# Nanobody substitutions against the endoribonuclease YbeY

The target is the endoribonuclease YbeY from Chloroflexota, and the binder is a nanobody.

Target sequence: MIERTIDDGRWTVIQRQDLDLPIHFQVDSAFAARVQRARLARSARRTLRAEKSRGDVTIVVTTDAKIRRLNKKFHATDAATDVLAFPSRTLGDHKGRPYVGDIIISYDTARKNARRAGWQIANELDLLVVHGILHLLGYADTSPRQRARMWQRQEKILQKRIRTMDGRRKTIYERR

Starting nanobody, numbered sequentially along the chain: EVQLVESGGGLVQAGGSLRLSCVASGISPNSLKTAWYRQPPGNERDWVATILGDLEFDADSVKGRFTVSRDNAKNTLYLQMNSLEPEDTATYYCWDAKESIWGQGTLVTVSS

All structures and binding effects described here are computed estimates, and only experiments could confirm them.

## 1. K33F and T50D

This variant changed K33 in CDR1 to phenylalanine and T50 in CDR2 to aspartate. Computed binding went down sharply, so the parent sequence stayed as it was. K33 had made a salt bridge with the target's D102 and hydrogen bonds to S88 and the backbone of F86, while T50 had no steady contact. The variant gave no reliable pose, so its own contacts can't be read. A likely factor is that phenylalanine has neither the charge nor the polar group to replace what K33 did.

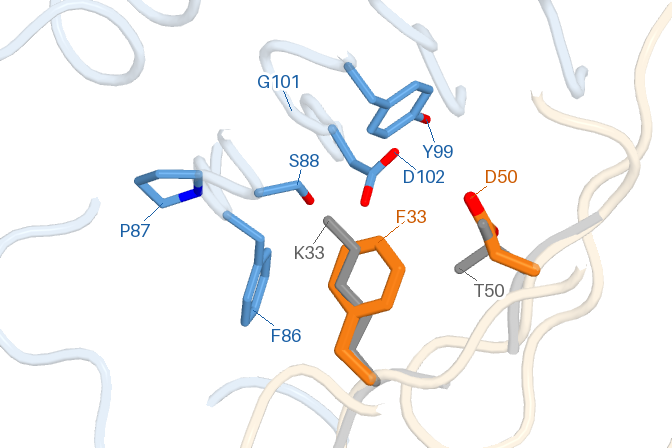
K33F and T50D, with the variant laid onto the earlier design's pose, near target residues F86, S88 and D102; the old side chains are gray, the new ones orange and the target's residues blue. Throughout, dashed lines are the polar contacts of just the one model drawn; the text follows the consensus of the predictions, so the two can differ.

## 2. G53S and F57I

Both substitutions were in CDR2. The predicted effect was negative, and neither was kept. S53 gained a hydrogen bond to the target's K73, and I57 still packed against Q26, T58, V60 and D102, as F57 had. Elsewhere, though, the binder's D46 lost its salt bridge with the target's R97, and L55 lost its packing on K66 and I104. Those losses may have outweighed the new polar contacts.

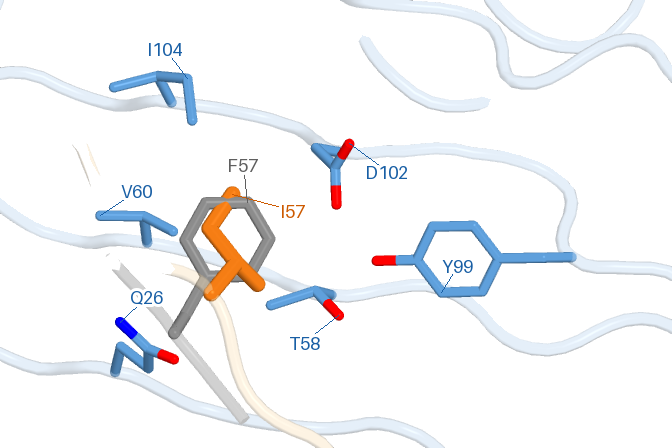
F57I beside target residues Q26, T58, V60 and D102.

## 3. N30D and D54E

Here N30 in CDR1 became aspartate and D54 in CDR2 became glutamate. Predicted binding was essentially unchanged, and the parent sequence was retained. Residue 30 had no steady contact with the target before or after. At position 54, glutamate kept the salt bridge that aspartate had made with R69 on a target helix. Both side chains are negatively charged, which probably explains why the swap was tolerated.

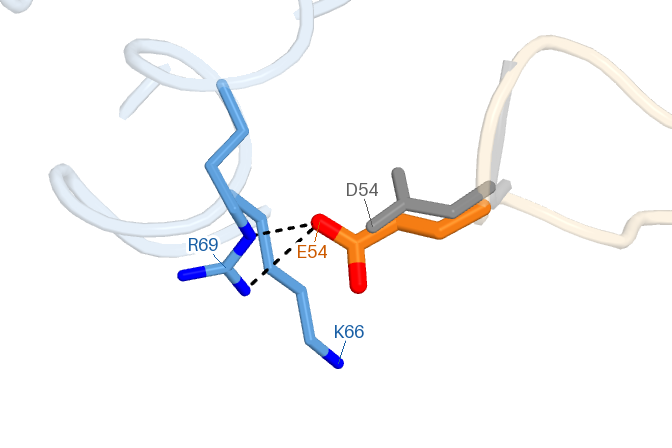
D54E beside target residues K66 and R69.

## 4. L55M and F57I

This variant paired two CDR2 substitutions, L55M and F57I. It was predicted to bind about as well as the parent sequence, which therefore did not change. M55 gave up the target's K66 but packed on V60, L70 and I104, whereas L55 had touched K66 and I104. I57 kept Q26 and V60 and lost T58 and D102. Methionine is also hydrophobic, so it could plausibly fill a similar role, offsetting the thinner contact at 57.

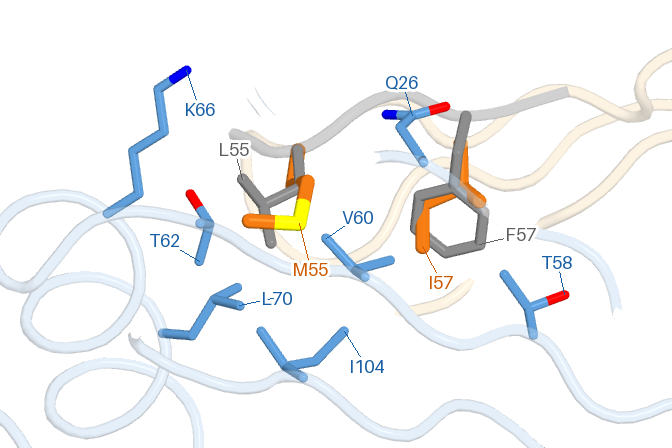
L55M and F57I beside target residues Q26, V60, K66, L70 and I104.

## 5. N30I and K33N

Two CDR1 residues changed, N30 to isoleucine and K33 to asparagine. Computed binding went down, and the parent sequence carried on unaltered. I30 found no steady contact. N33 hydrogen-bonded to the target's Q26 and packed on D102, but the salt bridge with D102 and the hydrogen bonds to S88 and the F86 backbone were gone. Asparagine is shorter and uncharged, which may account for part of the drop. The whole pose also shifted, so a residue-by-residue comparison is only approximate.

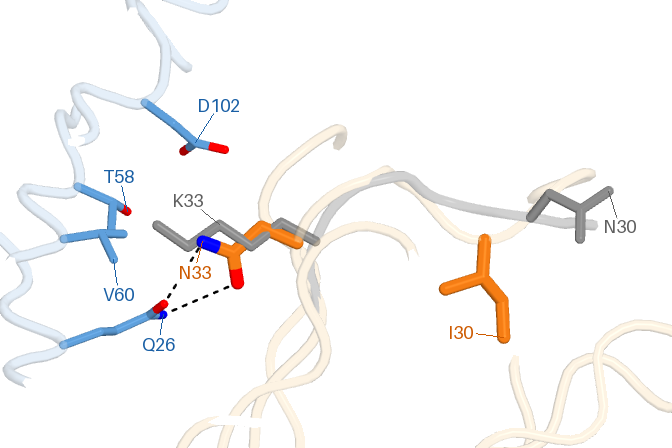
N30I and K33N, with the old binder laid onto the new pose, near target residues Q26, T58, V60 and D102.

## 6. N30Q and F57L

N30 became glutamine and F57 became leucine. The predicted effect was close to nil, so neither substitution was adopted. Q30, like the other residues tried there, had no steady contact. L57 packed on the target's Q26 and D102 but no longer on T58 or V60. In partial exchange, L52 of the binder now packed on D102, and E56 made a hydrogen bond to Q26 through its own backbone. These gains may have balanced the smaller side chain's losses.

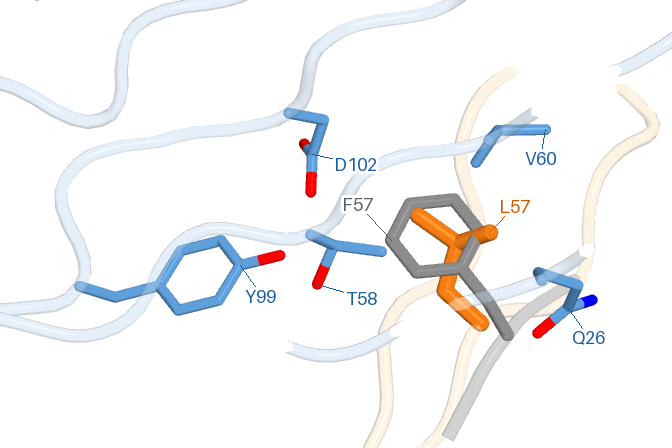
F57L beside target residues Q26, T58, V60 and D102.

## 7. L32F and F57Y

L32 in CDR1 became phenylalanine, and F57 became tyrosine. This was expected to hurt binding, and the parent sequence stayed in place. On contacts alone, that is surprising: F32 packed on the target's F86 as well as F74, and Y57 kept all of F57's packing while adding a hydrogen bond to D102. The one recorded loss was the hydrogen bond from the binder's K63 to the backbone of F25. The contacts do not convincingly explain the result.

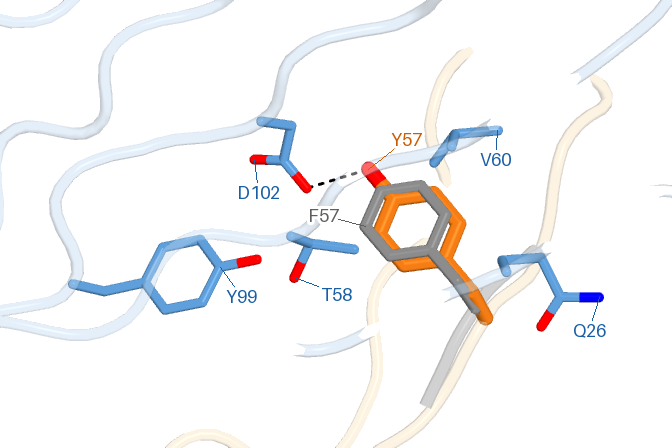
F57Y beside target residues Q26, T58, V60 and D102.

## 8. L55S and E56R

L55 became serine and its neighbor E56 became arginine, both in CDR2. Computed binding fell by a large margin, and both changes were dropped. L55 had packed on the target's K66 and I104, while E56 had only a slight contact with Q26. No dependable pose came out for the variant. Serine is small and polar, so it probably could not replace leucine's hydrophobic packing, though the charge reversal at 56 may also have mattered.

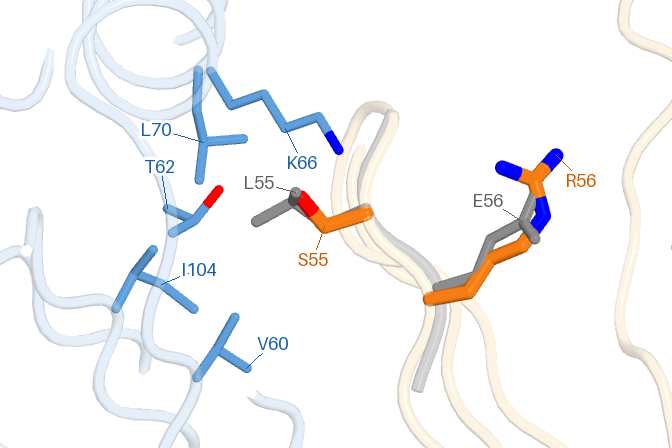
L55S and E56R, with the variant laid onto the earlier design's pose, near target residues V60, K66, L70 and I104.

## 9. L32F and L52R

This variant combined L32F in CDR1 with L52R in CDR2. The predicted effect was strongly negative, leaving the parent sequence unchanged. L52 had packed on the target's L70, F86 and I104, a hydrophobic group, and L32 on F74. The variant's pose was too uncertain to interpret. Putting a charged arginine where leucine met three hydrophobic residues is the likelier problem, but the two substitutions were not separated.

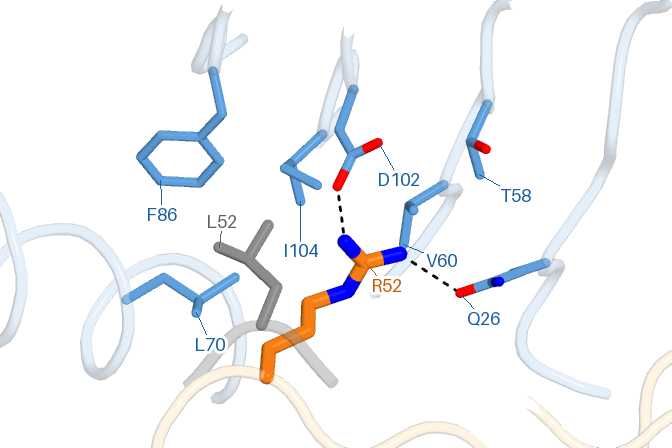
L52R beside target residues L70, F86 and I104.

## 10. K33R and F57W

K33 became arginine and F57 became tryptophan. Binding was predicted to be much weaker, and the parent sequence was kept. Arginine preserves the positive charge that K33 had used against the target's D102, so loss of charge cannot be the reason. F57 had packed on Q26, T58, V60 and D102. Both new side chains are larger than the old ones, and the site may not have had room for them; without a trustworthy pose, that remains a guess.

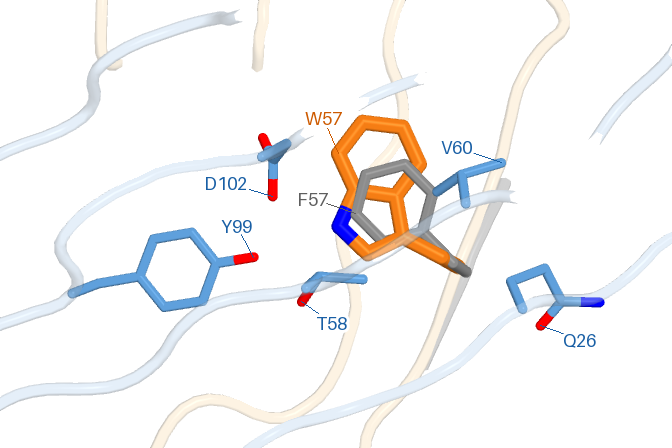
F57W, with the variant laid onto the earlier design's pose, near target residues Q26, T58, V60 and D102.

## 11. L55I and D58M

In CDR2, L55 became isoleucine and D58 became methionine. Computed binding dropped steeply, and neither substitution went forward. L55 had packed on the target's K66 and I104, and D58 had touched Q26 only lightly. Isoleucine is as hydrophobic a choice as leucine, and D58 had little contact to lose. With no reliable pose to inspect, the contacts leave the size of this drop unexplained.

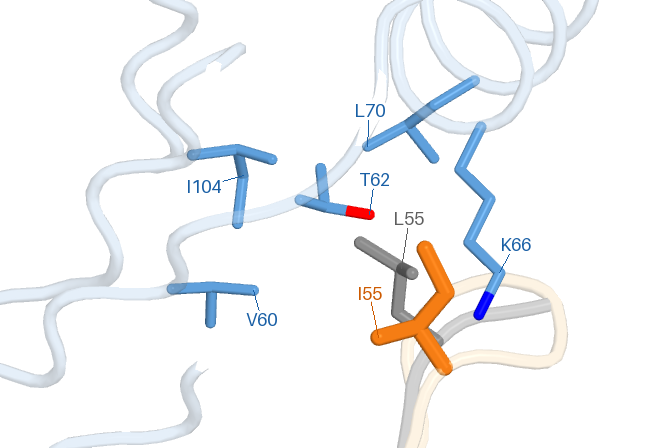
L55I, with the variant laid onto the earlier design's pose, near target residues V60, K66, L70 and I104.

## 12. S31E and A97N

S31 in CDR1 became glutamate and A97 in CDR3 became asparagine. Computed binding went up, and both substitutions entered the parent sequence. Neither original residue had a steady contact. E31 still had none, but the side chain of N97 made a hydrogen bond to the backbone of the target's R89. K33 lost its hydrogen bond to S88. The new polar contact at 97 is the most visible reason for the gain, although E31 was never tested apart from it.

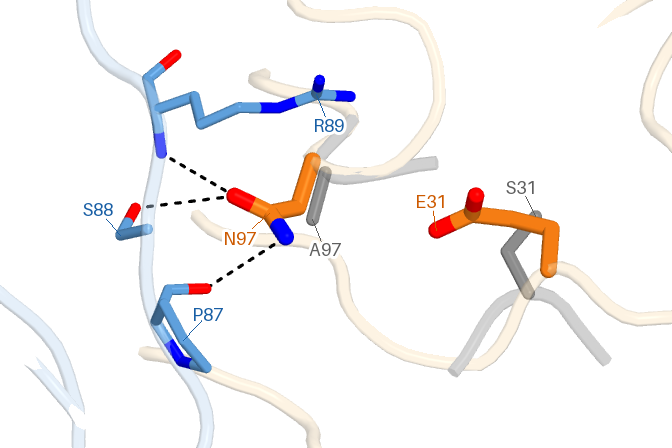
S31E and A97N beside target residues P87, S88 and R89.

## 13. L52D and F57N

Starting from the updated parent sequence, L52 became aspartate and F57 became asparagine. The variant was predicted to bind far less well, so E31 and N97 remained the only changes carried forward. L52 now packed on the target's F74, F86 and I104, and F57 on Q26, T58, V60 and D102. No confident placement was obtained. Two hydrophobic side chains had been exchanged for polar ones, one of them charged, which probably cost much of that packing.

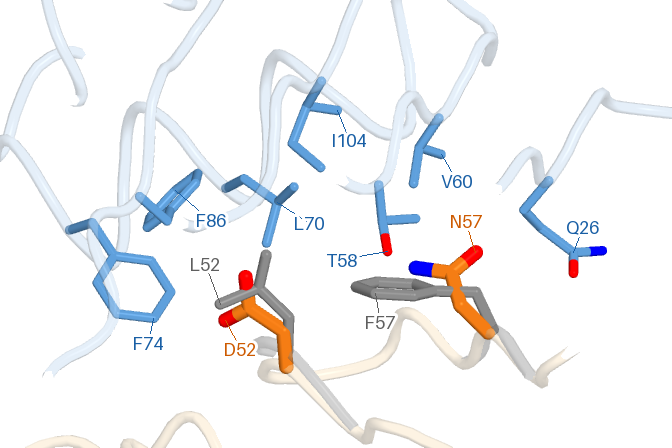
L52D and F57N, with the variant laid onto the earlier design's pose, near target residues Q26, V60, F74, F86 and I104.

## 14. L32V and K33Y

L32 became valine and K33 became tyrosine, side by side in CDR1. The predicted effect was positive, and both joined E31 and N97 in the parent sequence. V32 kept only a slight contact with the target's F74, where L32 had packed on K73 and F74. Y33 lost the salt bridge with D102 but hydrogen-bonded to it, kept the hydrogen bond to the F86 backbone, and packed on both residues. Tyrosine's mix of aromatic surface and a polar hydroxyl may explain the gain, though L32V came with it.

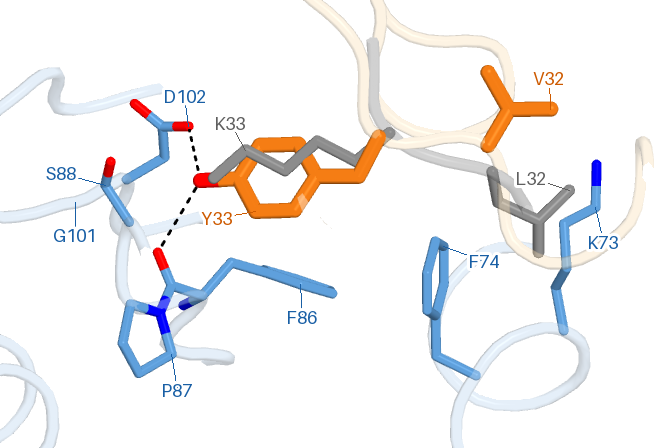
L32V and K33Y beside target residues K73, F74, F86 and D102.

## 15. Y33E and W95L

Y33 became glutamate and W95 in CDR3 became leucine. Computed binding went down severely, and the parent sequence stood. E33 lost Y33's contacts and placed a negative charge near the target's D102, also negative. L95 packed on T90 but not R89, and W102 of the binder lost its hydrogen bond to D93. Repulsion at position 33 is a plausible main cause, with the smaller side chain at 95 possibly adding to it.

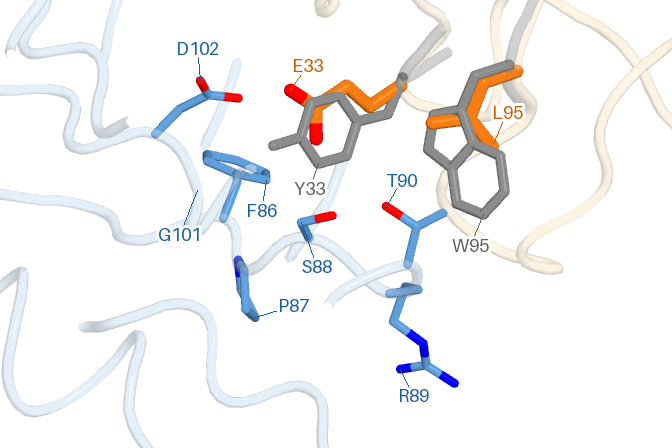
Y33E and W95L beside target residues F86, R89, T90 and D102.

The best design overall was the one from variant 14, carrying S31E, L32V, K33Y and A97N. It was predicted to bind far better than the starting nanobody.

Final sequence: EVQLVESGGGLVQAGGSLRLSCVASGISPNEVYTAWYRQPPGNERDWVATILGDLEFDADSVKGRFTVSRDNAKNTLYLQMNSLEPEDTATYYCWDNKESIWGQGTLVTVSS

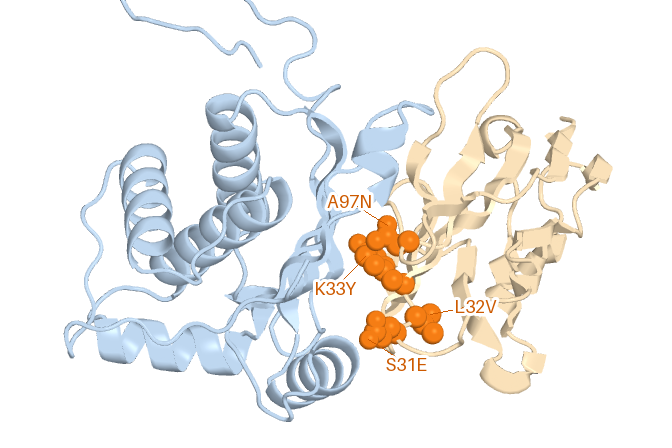
The whole final complex, with the target pale blue, the binder pale orange and the side chains that differ from the start shown as orange spheres.

## What this target wants from a binder

The predictions favor a side chain at position 33 that both packs and hydrogen-bonds beside the target's F86 and D102. Tyrosine did this; phenylalanine, asparagine, arginine and glutamate all appeared in variants that fared worse, each with a partner substitution. Avoid a negative charge there.

Position 52 favors a hydrophobic residue against F74, F86 and I104; both variants with a charge there did very poorly. At 55, leucine served well and methionine was tolerated, while the serine and isoleucine variants fell far behind, the latter for unclear reasons. At 57, phenylalanine was never bettered. Leucine was tolerated, isoleucine gave mixed results, and the tyrosine, tryptophan and asparagine variants all lost ground, always alongside another change.

Position 54 needs a negative charge to pair with R69, and aspartate or glutamate will do. In CDR3, asparagine at 97 looks useful for reaching the target's backbone around P87 and R89, and tryptophan at 95 is worth keeping for its packing on R89 and T90. Position 30 made no steady contact with any residue tried, so it offers little to build on.